# A nanobody against a lipocalin-like protein

The target was the lipocalin-like domain-containing protein of a Bacteroidales bacterium.

Target sequence: MNPFTKLIFLCSILAIMASSCDDEPIETDPAKAILGKWILIEMRGMGTIKIKPNGSYIEYLKDGIMRRYDALDKEMKYTIYYFADSTLNVRIAYFEEDGTELWQKYLFKFSDKNSILTTDMSPWADAMFDVFVEKRIE

Starting nanobody, numbered sequentially along the chain: QVQLVETGGGLVQPGGSLRLSCTASGFTLSNNIVTWYRQAPGKQRELVAVIVTGLGLTNYTDSVRGRFTISRDNTKNMVYLQMNSLKPEDTAVYYCNVQSLGSWGQGTQVTVSS

The two are predicted to dock like this:
């Protein structure tokens, strides 16, 4: 191990210790930071639409499982997601007839101590609303 | 192949009501974002109401809040716009937009006149 490698390792340890002096560290792995329950609070595109909570939520589970609770119909529906190449990928449809899957790709950003998730599908989709803001509730 | 159909427009007096319907043939609305827009002559297209059909989440432009209600019936593949307490200012062609289709129907005319 050369001196340069030792210096990088020591700086990483000091940076970690300094970042935790007041509070618990903020999770930097997106696959861990996304876990839990979220509500959709805003959509952007052709204008900005604020969304009032109705008891519905989006939940990201371990092992790439995602579910949506529909509070009006009291139904839970499941799908899958993954992270790759700095994108969030969600399966939006599955066709049993031929096994075809449709996936939506998003850029993503966590903010406000990982309590806000902003996703942006505009690089891959031509849609009326292409930016979505979710707020953590668990 | 995929067709958006808006129905339910017509001529009504101020204070009246209409119910607009939106469906898509060959396409399911139940996990989508469905938006009603309107366009009056000489004006730009205006957002009216939106529903996130998989979560039942809704919102409205301020000028219709409390008078219009967007709703869905996923079993019938329908989205509705109930329009109450109609005003002359609501006169427009109303369009249904389904996010994943990226296209518009031909619209349905609503005319509010005494």

All structures and outcomes described here were computed, and none was measured in an experiment.

## The CDR1 and CDR2 surface

The first mutant combined I33P, T35S, L55I and L57I, and was predicted to interact far more weakly with the target than its parent, the starting design. In the parent, binder I33 in CDR1 lay against target M43, F129 and F132, while T35 grazed target F129. In CDR2, L55 rested on target S56, I58 and R68, and L57 on target L40, I51 and N54. The mutant could not be placed reliably. Proline may have disturbed the backbone, but no edit could be blamed individually.

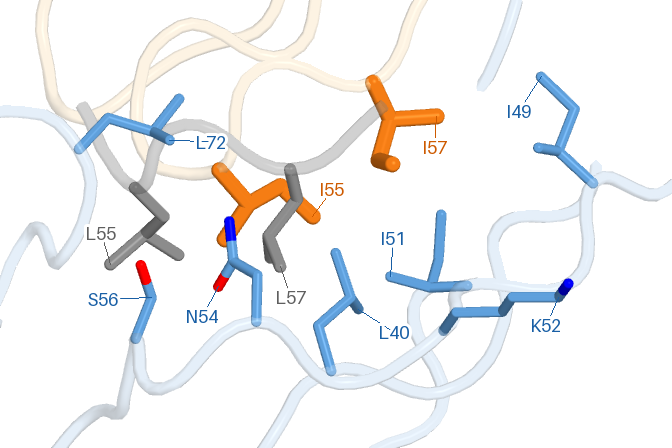
L55I and L57I near target L40, I51, N54 and S56, with old side chains in gray, new ones in orange and target residues in blue. Throughout, dashed lines are the polar contacts of just the one model drawn; the description keeps to bonds found in a majority of the models.

When G56F was applied to CDR2, predicted binding fell steeply. The glycine had formed a backbone hydrogen bond to target N54, whereas the mutant had no dependable bound structure. An aromatic ring may have been too bulky for this part of the loop.

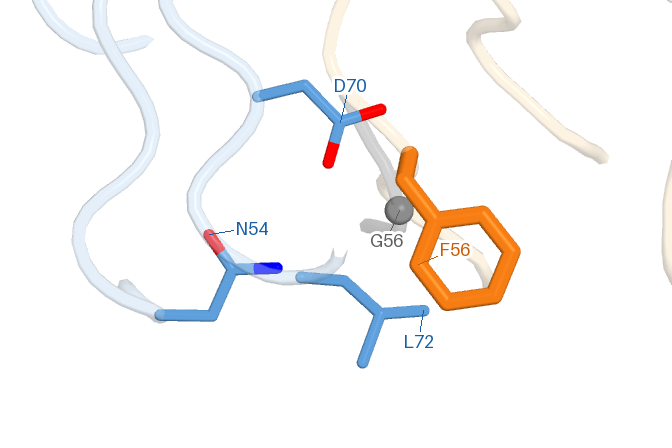
G56F beside target N54, D70 and L72.

## Around the target's M128 and F129

Q99N, in CDR3, was computed to favor binding, and this mutant became the parent. The glutamine had leaned on target A127 and F129 and hydrogen-bonded to the F129 backbone. Asparagine gave up A127, kept the F129 interactions and also bonded to the backbone of target M128. Shortening the side chain by a methylene apparently aligned the amide better with this target loop.

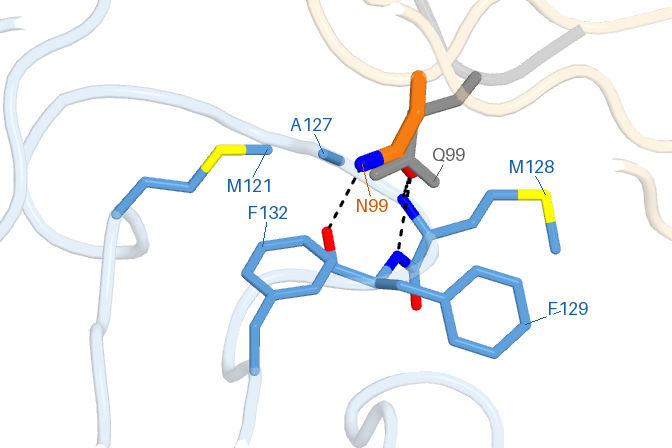
Q99N beside target A127, M128 and F129.

Together, L57F in CDR2 and N99T, S100N and L101I in CDR3 greatly weakened the modelled interaction. Binder S100 had only brushed target I92 and Q104, and binder L101 had no consistent partner. Replacing the well-packed L57 and the hydrogen-bonding N99 of the binder therefore seemed the likelier cause, although no trustworthy complex emerged to confirm it.

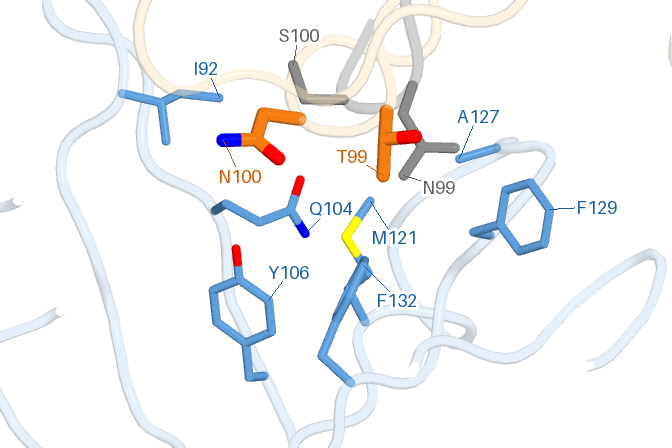
N99T and S100N with target I92, Q104, A127 and F129.

With I33M in CDR1, expected binding dropped sharply. In this parent, the isoleucine touched target M43 and F132. Methionine kept both and reached target F129, while binder N31 lost contact with target R68. The contacts did not explain so large a penalty, though a flexible methionine may cost more to hold in place than a branched isoleucine.

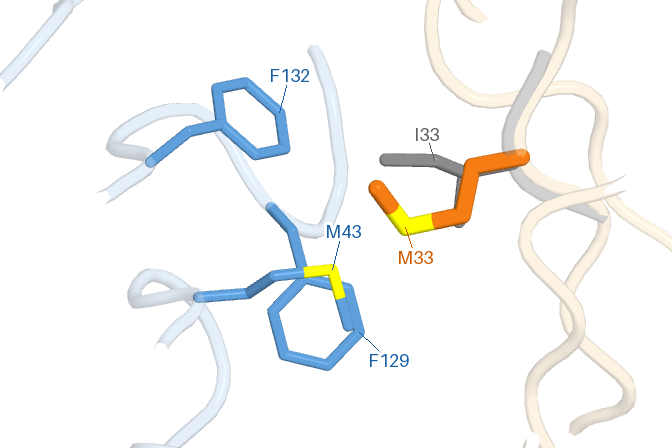
I33M among target M43, F129 and F132.

N99S was strongly unfavorable in the prediction. Serine merely skimmed target M121 and A127, losing the asparagine's hydrogen bonds to the backbone of target M128 and F129 and its packing against F129. The hydroxyl probably could not reach as far as the amide.

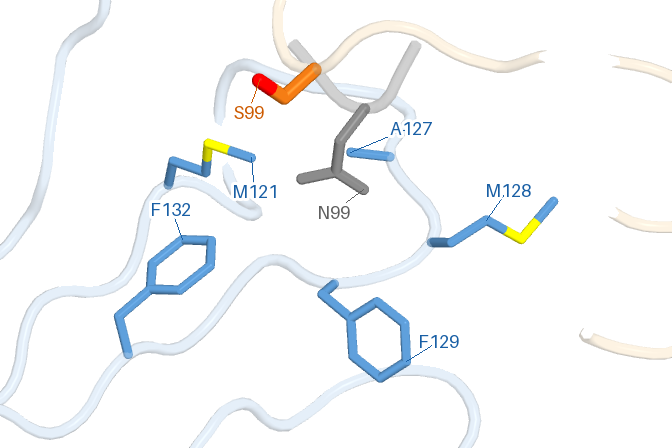
N99S with target M121, A127, M128 and F129.

## The CDR1 edge and CDR3

S30D strengthened the predicted interaction and was carried forward alongside Q99N. The CDR1 serine had made no lasting contact, but aspartate formed a salt bridge with target K77. Binder F27 came away from target A93, a loss that the new charge pair seemed to outweigh.

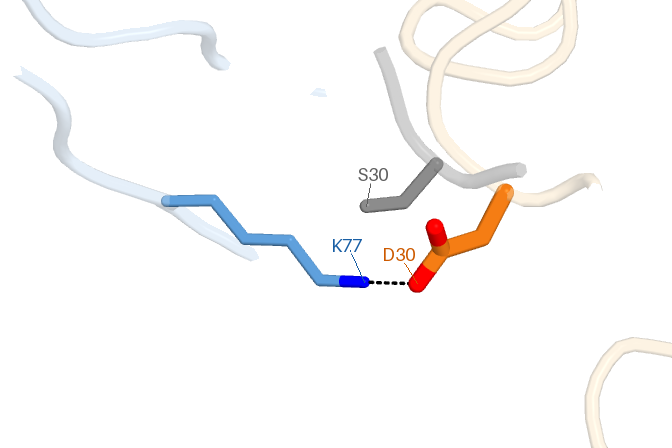
S30D beside target K77.

When G26W was introduced into CDR1, computed binding stayed about flat, and the edit was not kept. Tryptophan, like the glycine, scarcely met target F95, although binder F27 gained contact with target L102. The large ring presumably found little surface to bury itself against.

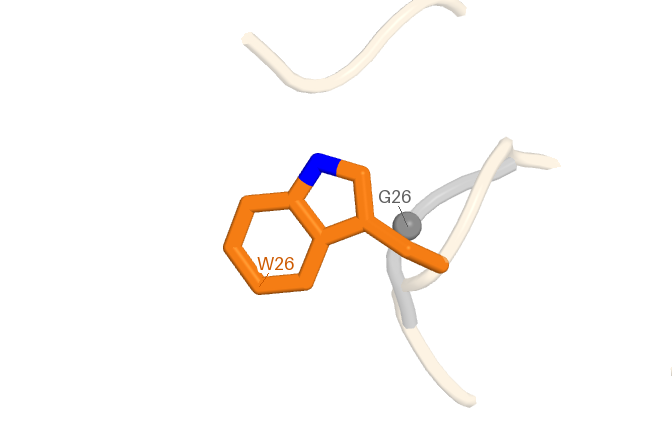
G26W, with no target residue near enough to be drawn.

N99S, now made in the parent carrying D30, was again unfavorable for predicted binding, though less severely. Serine traded the hydrogen bonds to the target backbone for glancing contacts with target M121, A125, D126 and A127. New packing of binder F27 on target L102, and of binder V50 on target F129, evidently did not compensate.

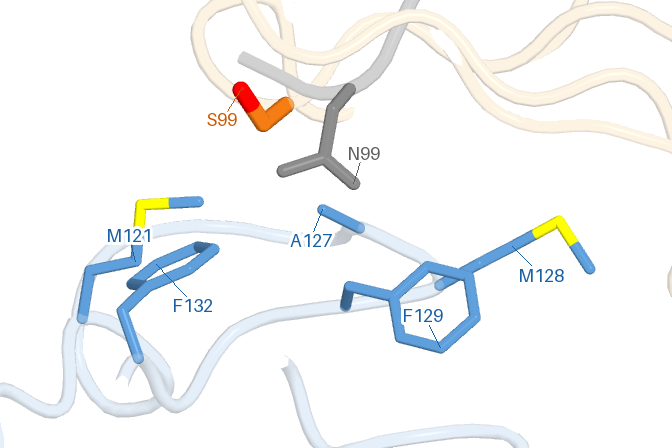
N99S near target M121, A127, M128 and F129.

## CDR2 and the target's N54, R68 and D70

G54E weakened the modelled interaction. The CDR2 glycine had lain at the fringe of target R68 and D70, and glutamate both packed against R68 and formed a salt bridge with it. However, binder N31 lost target R68, and framework L47 lost target F129. An exposed salt bridge may be worth less than the contacts and backbone freedom surrendered to make it.

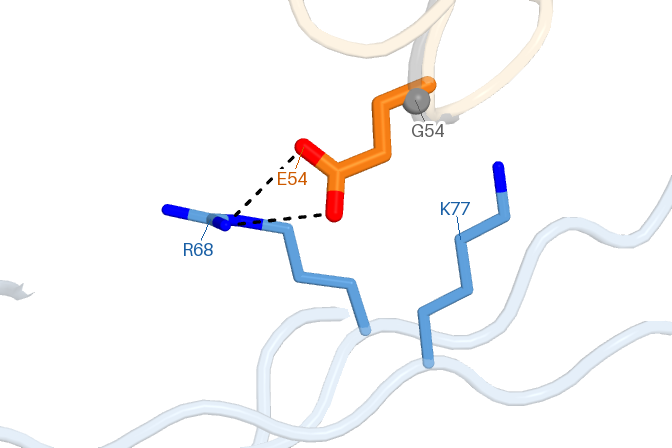
G54E with target R68 and K77.

With G56N, expected binding held roughly level, and the parent was retained. Asparagine preserved the backbone hydrogen bond to target N54 and added packing against target D70 and L72. Binder V52 gained target L40, and binder L55 gained target R68 but lost its own backbone bond to target N54. These gains and losses may have cancelled.

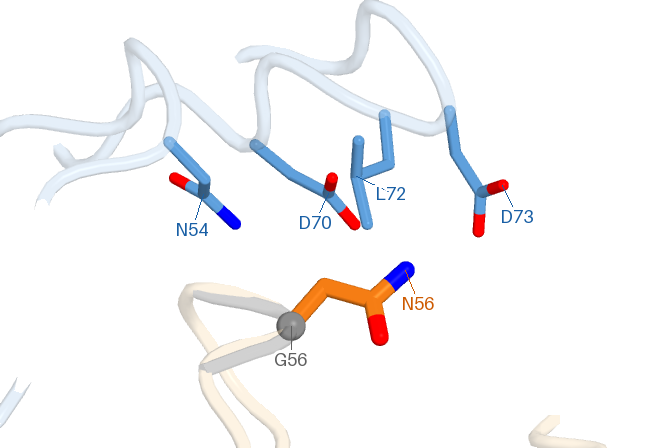
G56N beside target N54, D70 and L72.

The combination of D30S, G54E, N99D and S100N was computed to be highly unfavorable. Restoring serine removed the salt bridge to target K77, and binder E54 touched target R68 without forming one. Binder D99 still bonded to the backbone of target M128 and F129, while binder N100 only grazed target M121. The lost charge pair probably contributed, as might the cost of putting a carboxylate among hydrophobic residues.

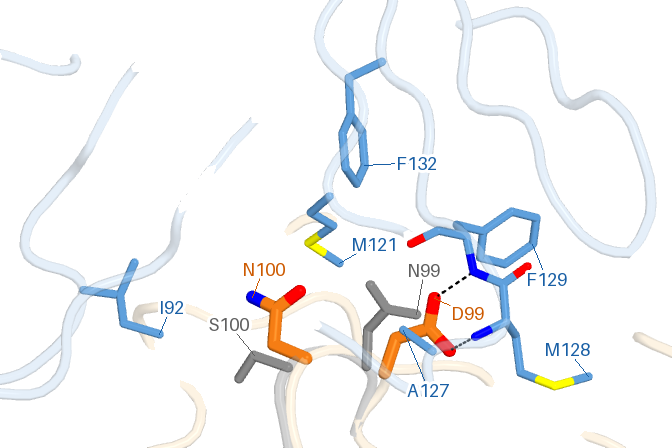
N99D and S100N with target M121, A127, M128 and F129.

T35V, L55H, G56W and N99I together severely weakened the predicted interaction, leaving no reliable placement on the target. In the parent, binder L55 and G56 had both made backbone bonds to target N54, and binder T35 had hardly touched the target. Tryptophan recalled the bulk of G56F, and isoleucine lacked the hydrogen-bonding amide of binder N99, so several causes were plausible.

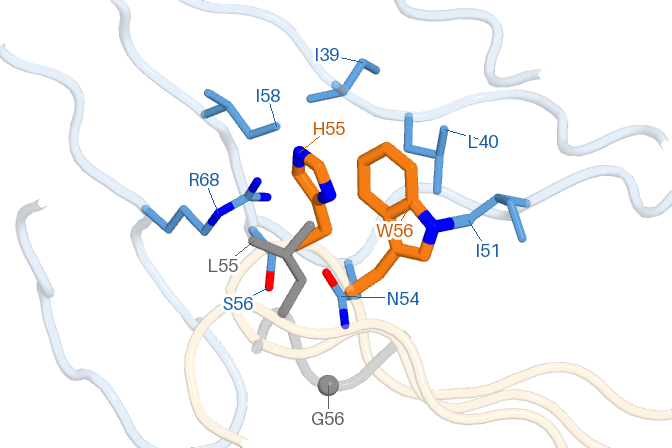
L55H and G56W near target N54, S56, I58 and R68.

When G56L was applied alone, modelled binding declined steeply. Leucine kept the backbone bond to target N54 and lay against target D70 and L72, just as asparagine had, so these contacts did not account for the difference. One inference was that a side chain beside the carboxylate of target D70 needed to be polar.

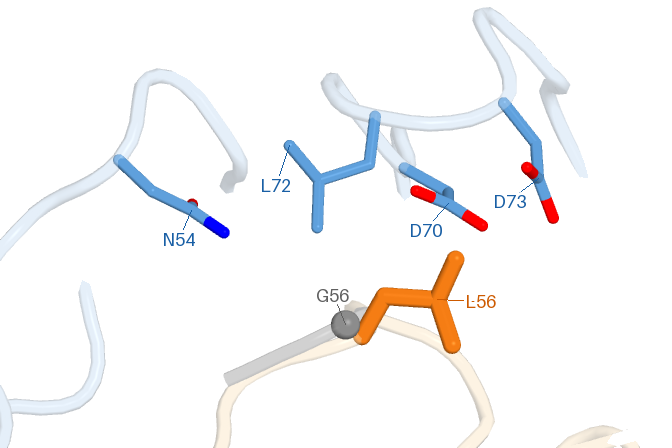
G56L beside target N54, D70 and L72.

N32E, G54S, G56T and N59Y were jointly favorable for predicted binding, and all passed into the new parent. Binder T56 retained the backbone bond to target N54, bonded to target D70 through both backbone and side chain, and touched target L72. Binder Y59 stayed on target I49 but gave up the asparagine's bond to the backbone of target K50. Binder E32 remained without a steady partner, and S54 stayed marginal.

Elsewhere, binder V50 gained target I49 and F129, binder L55 replaced N31 against target R68, and framework W104 left target M128. The threonine's polar contacts offered an attractive explanation, but no mutant isolated their contribution.

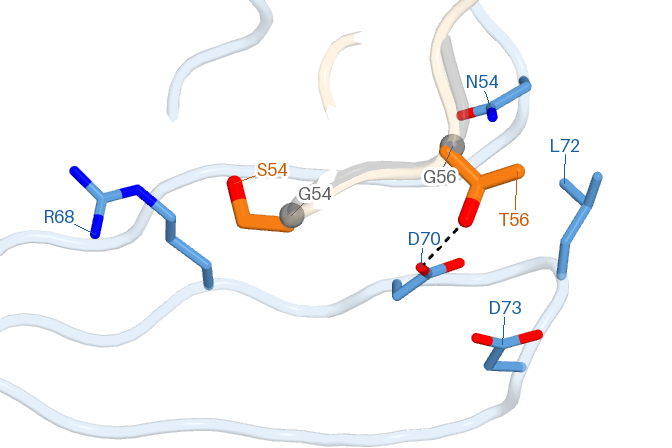
G56T and G54S with target N54, R68, D70 and L72.

## CDR2 and the target's L40, I49 and I51

V52T, S54T, L57V and Y59H, all in CDR2, made the computed interaction much weaker. Binder T52 still met target M43, binder H59 still met target I49, and binder T54 remained peripheral. Valine at position 57 kept only target I51, losing L40 and N54, and binder L55 came off target I58 and R68. Thinner packing across the loop was the likely cost of the combined edits.

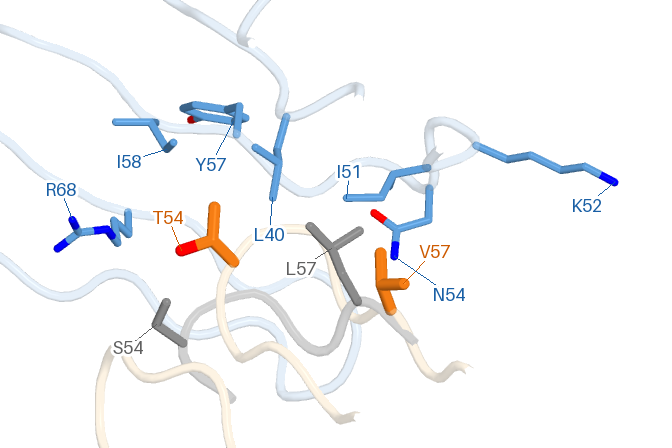
L57V and S54T with target L40, I51, N54 and R68.

With Y59I, predicted binding went down sharply. Isoleucine retained target I49 and added I51, and framework W104 regained target M128, but binder V50 lost target I49. The contacts did not clearly explain the drop, though a flat ring may have covered this strand better than a branched side chain.

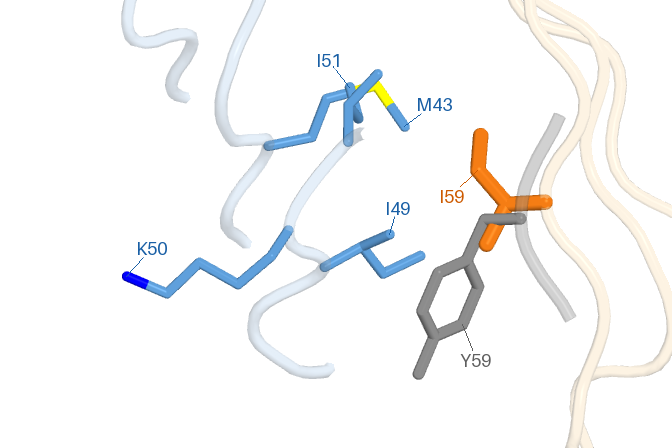
Y59I beside target I49, K50 and I51.

L57W was strongly unfavorable for expected binding. Tryptophan touched target I49 and I51 but abandoned the leucine's contacts with target L40 and N54. Binder V50 lost target I49, and binder L55 lost target I58 and R68. The ring seemed to unsettle its CDR2 neighbors, and added contacts from binder D30 and N31 to target K77 and R68, respectively, did not offset this.

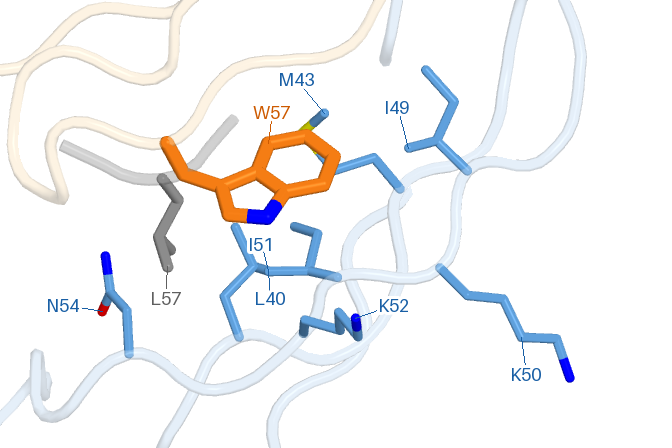
L57W among target L40, I49, I51 and N54.

## The whole interface

The best design carried S30D, N32E, G54S, G56T, N59Y and Q99N. It was predicted to bind far better than the starting nanobody, and its interface was modelled with confidence.

Final sequence: QVQLVETGGGLVQPGGSLRLSCTASGFTLDNEIVTWYRQAPGKQRELVAVIVTSLTLTYYTDSVRGRFTISRDNTKNMVYLQMNSLKPEDTAVYYCNVNSLGSWGQGTQVTVSS

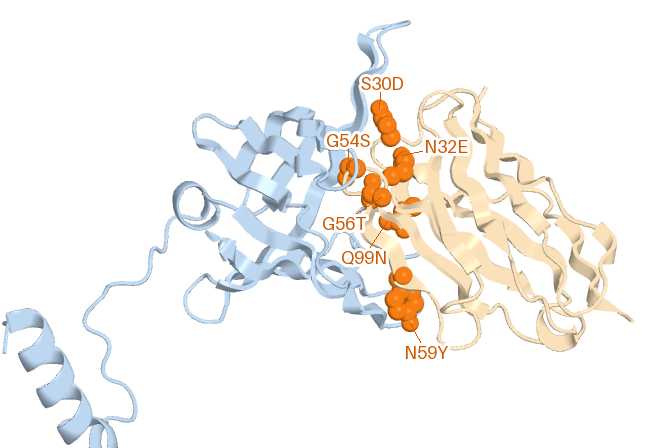
The final complex, with the target in pale blue, the binder in pale orange and side chains that differ from the start as orange spheres.

The predictions favored hydrophobic packing supported by well-placed polar groups. Binder I33 and V52 covered target M43, while binder T35, Y37, L47, V50 and N97 gathered around target M128 and F129. In CDR2, leucines at 55 and 57 and tyrosine at 59 lay against target I58, I51 and I49, respectively. Of the side chains tried at binder position 99, asparagine best suited the backbone of target M128 and F129. Binder D30 paired with target K77, and the unedited framework R72 with target D70 and D73. A small polar threonine fitted position 56, at least alongside its companion edits.

The predictions argued against large hydrophobic side chains at binder position 56, glutamate at 54, serine at 99, and even hydrophobic replacements such as I33M, L57W and Y59I. Several of these made new contacts and still fared worse, so the preferred binder was one that satisfied the target's polar groups while preserving the fit of the packing around them.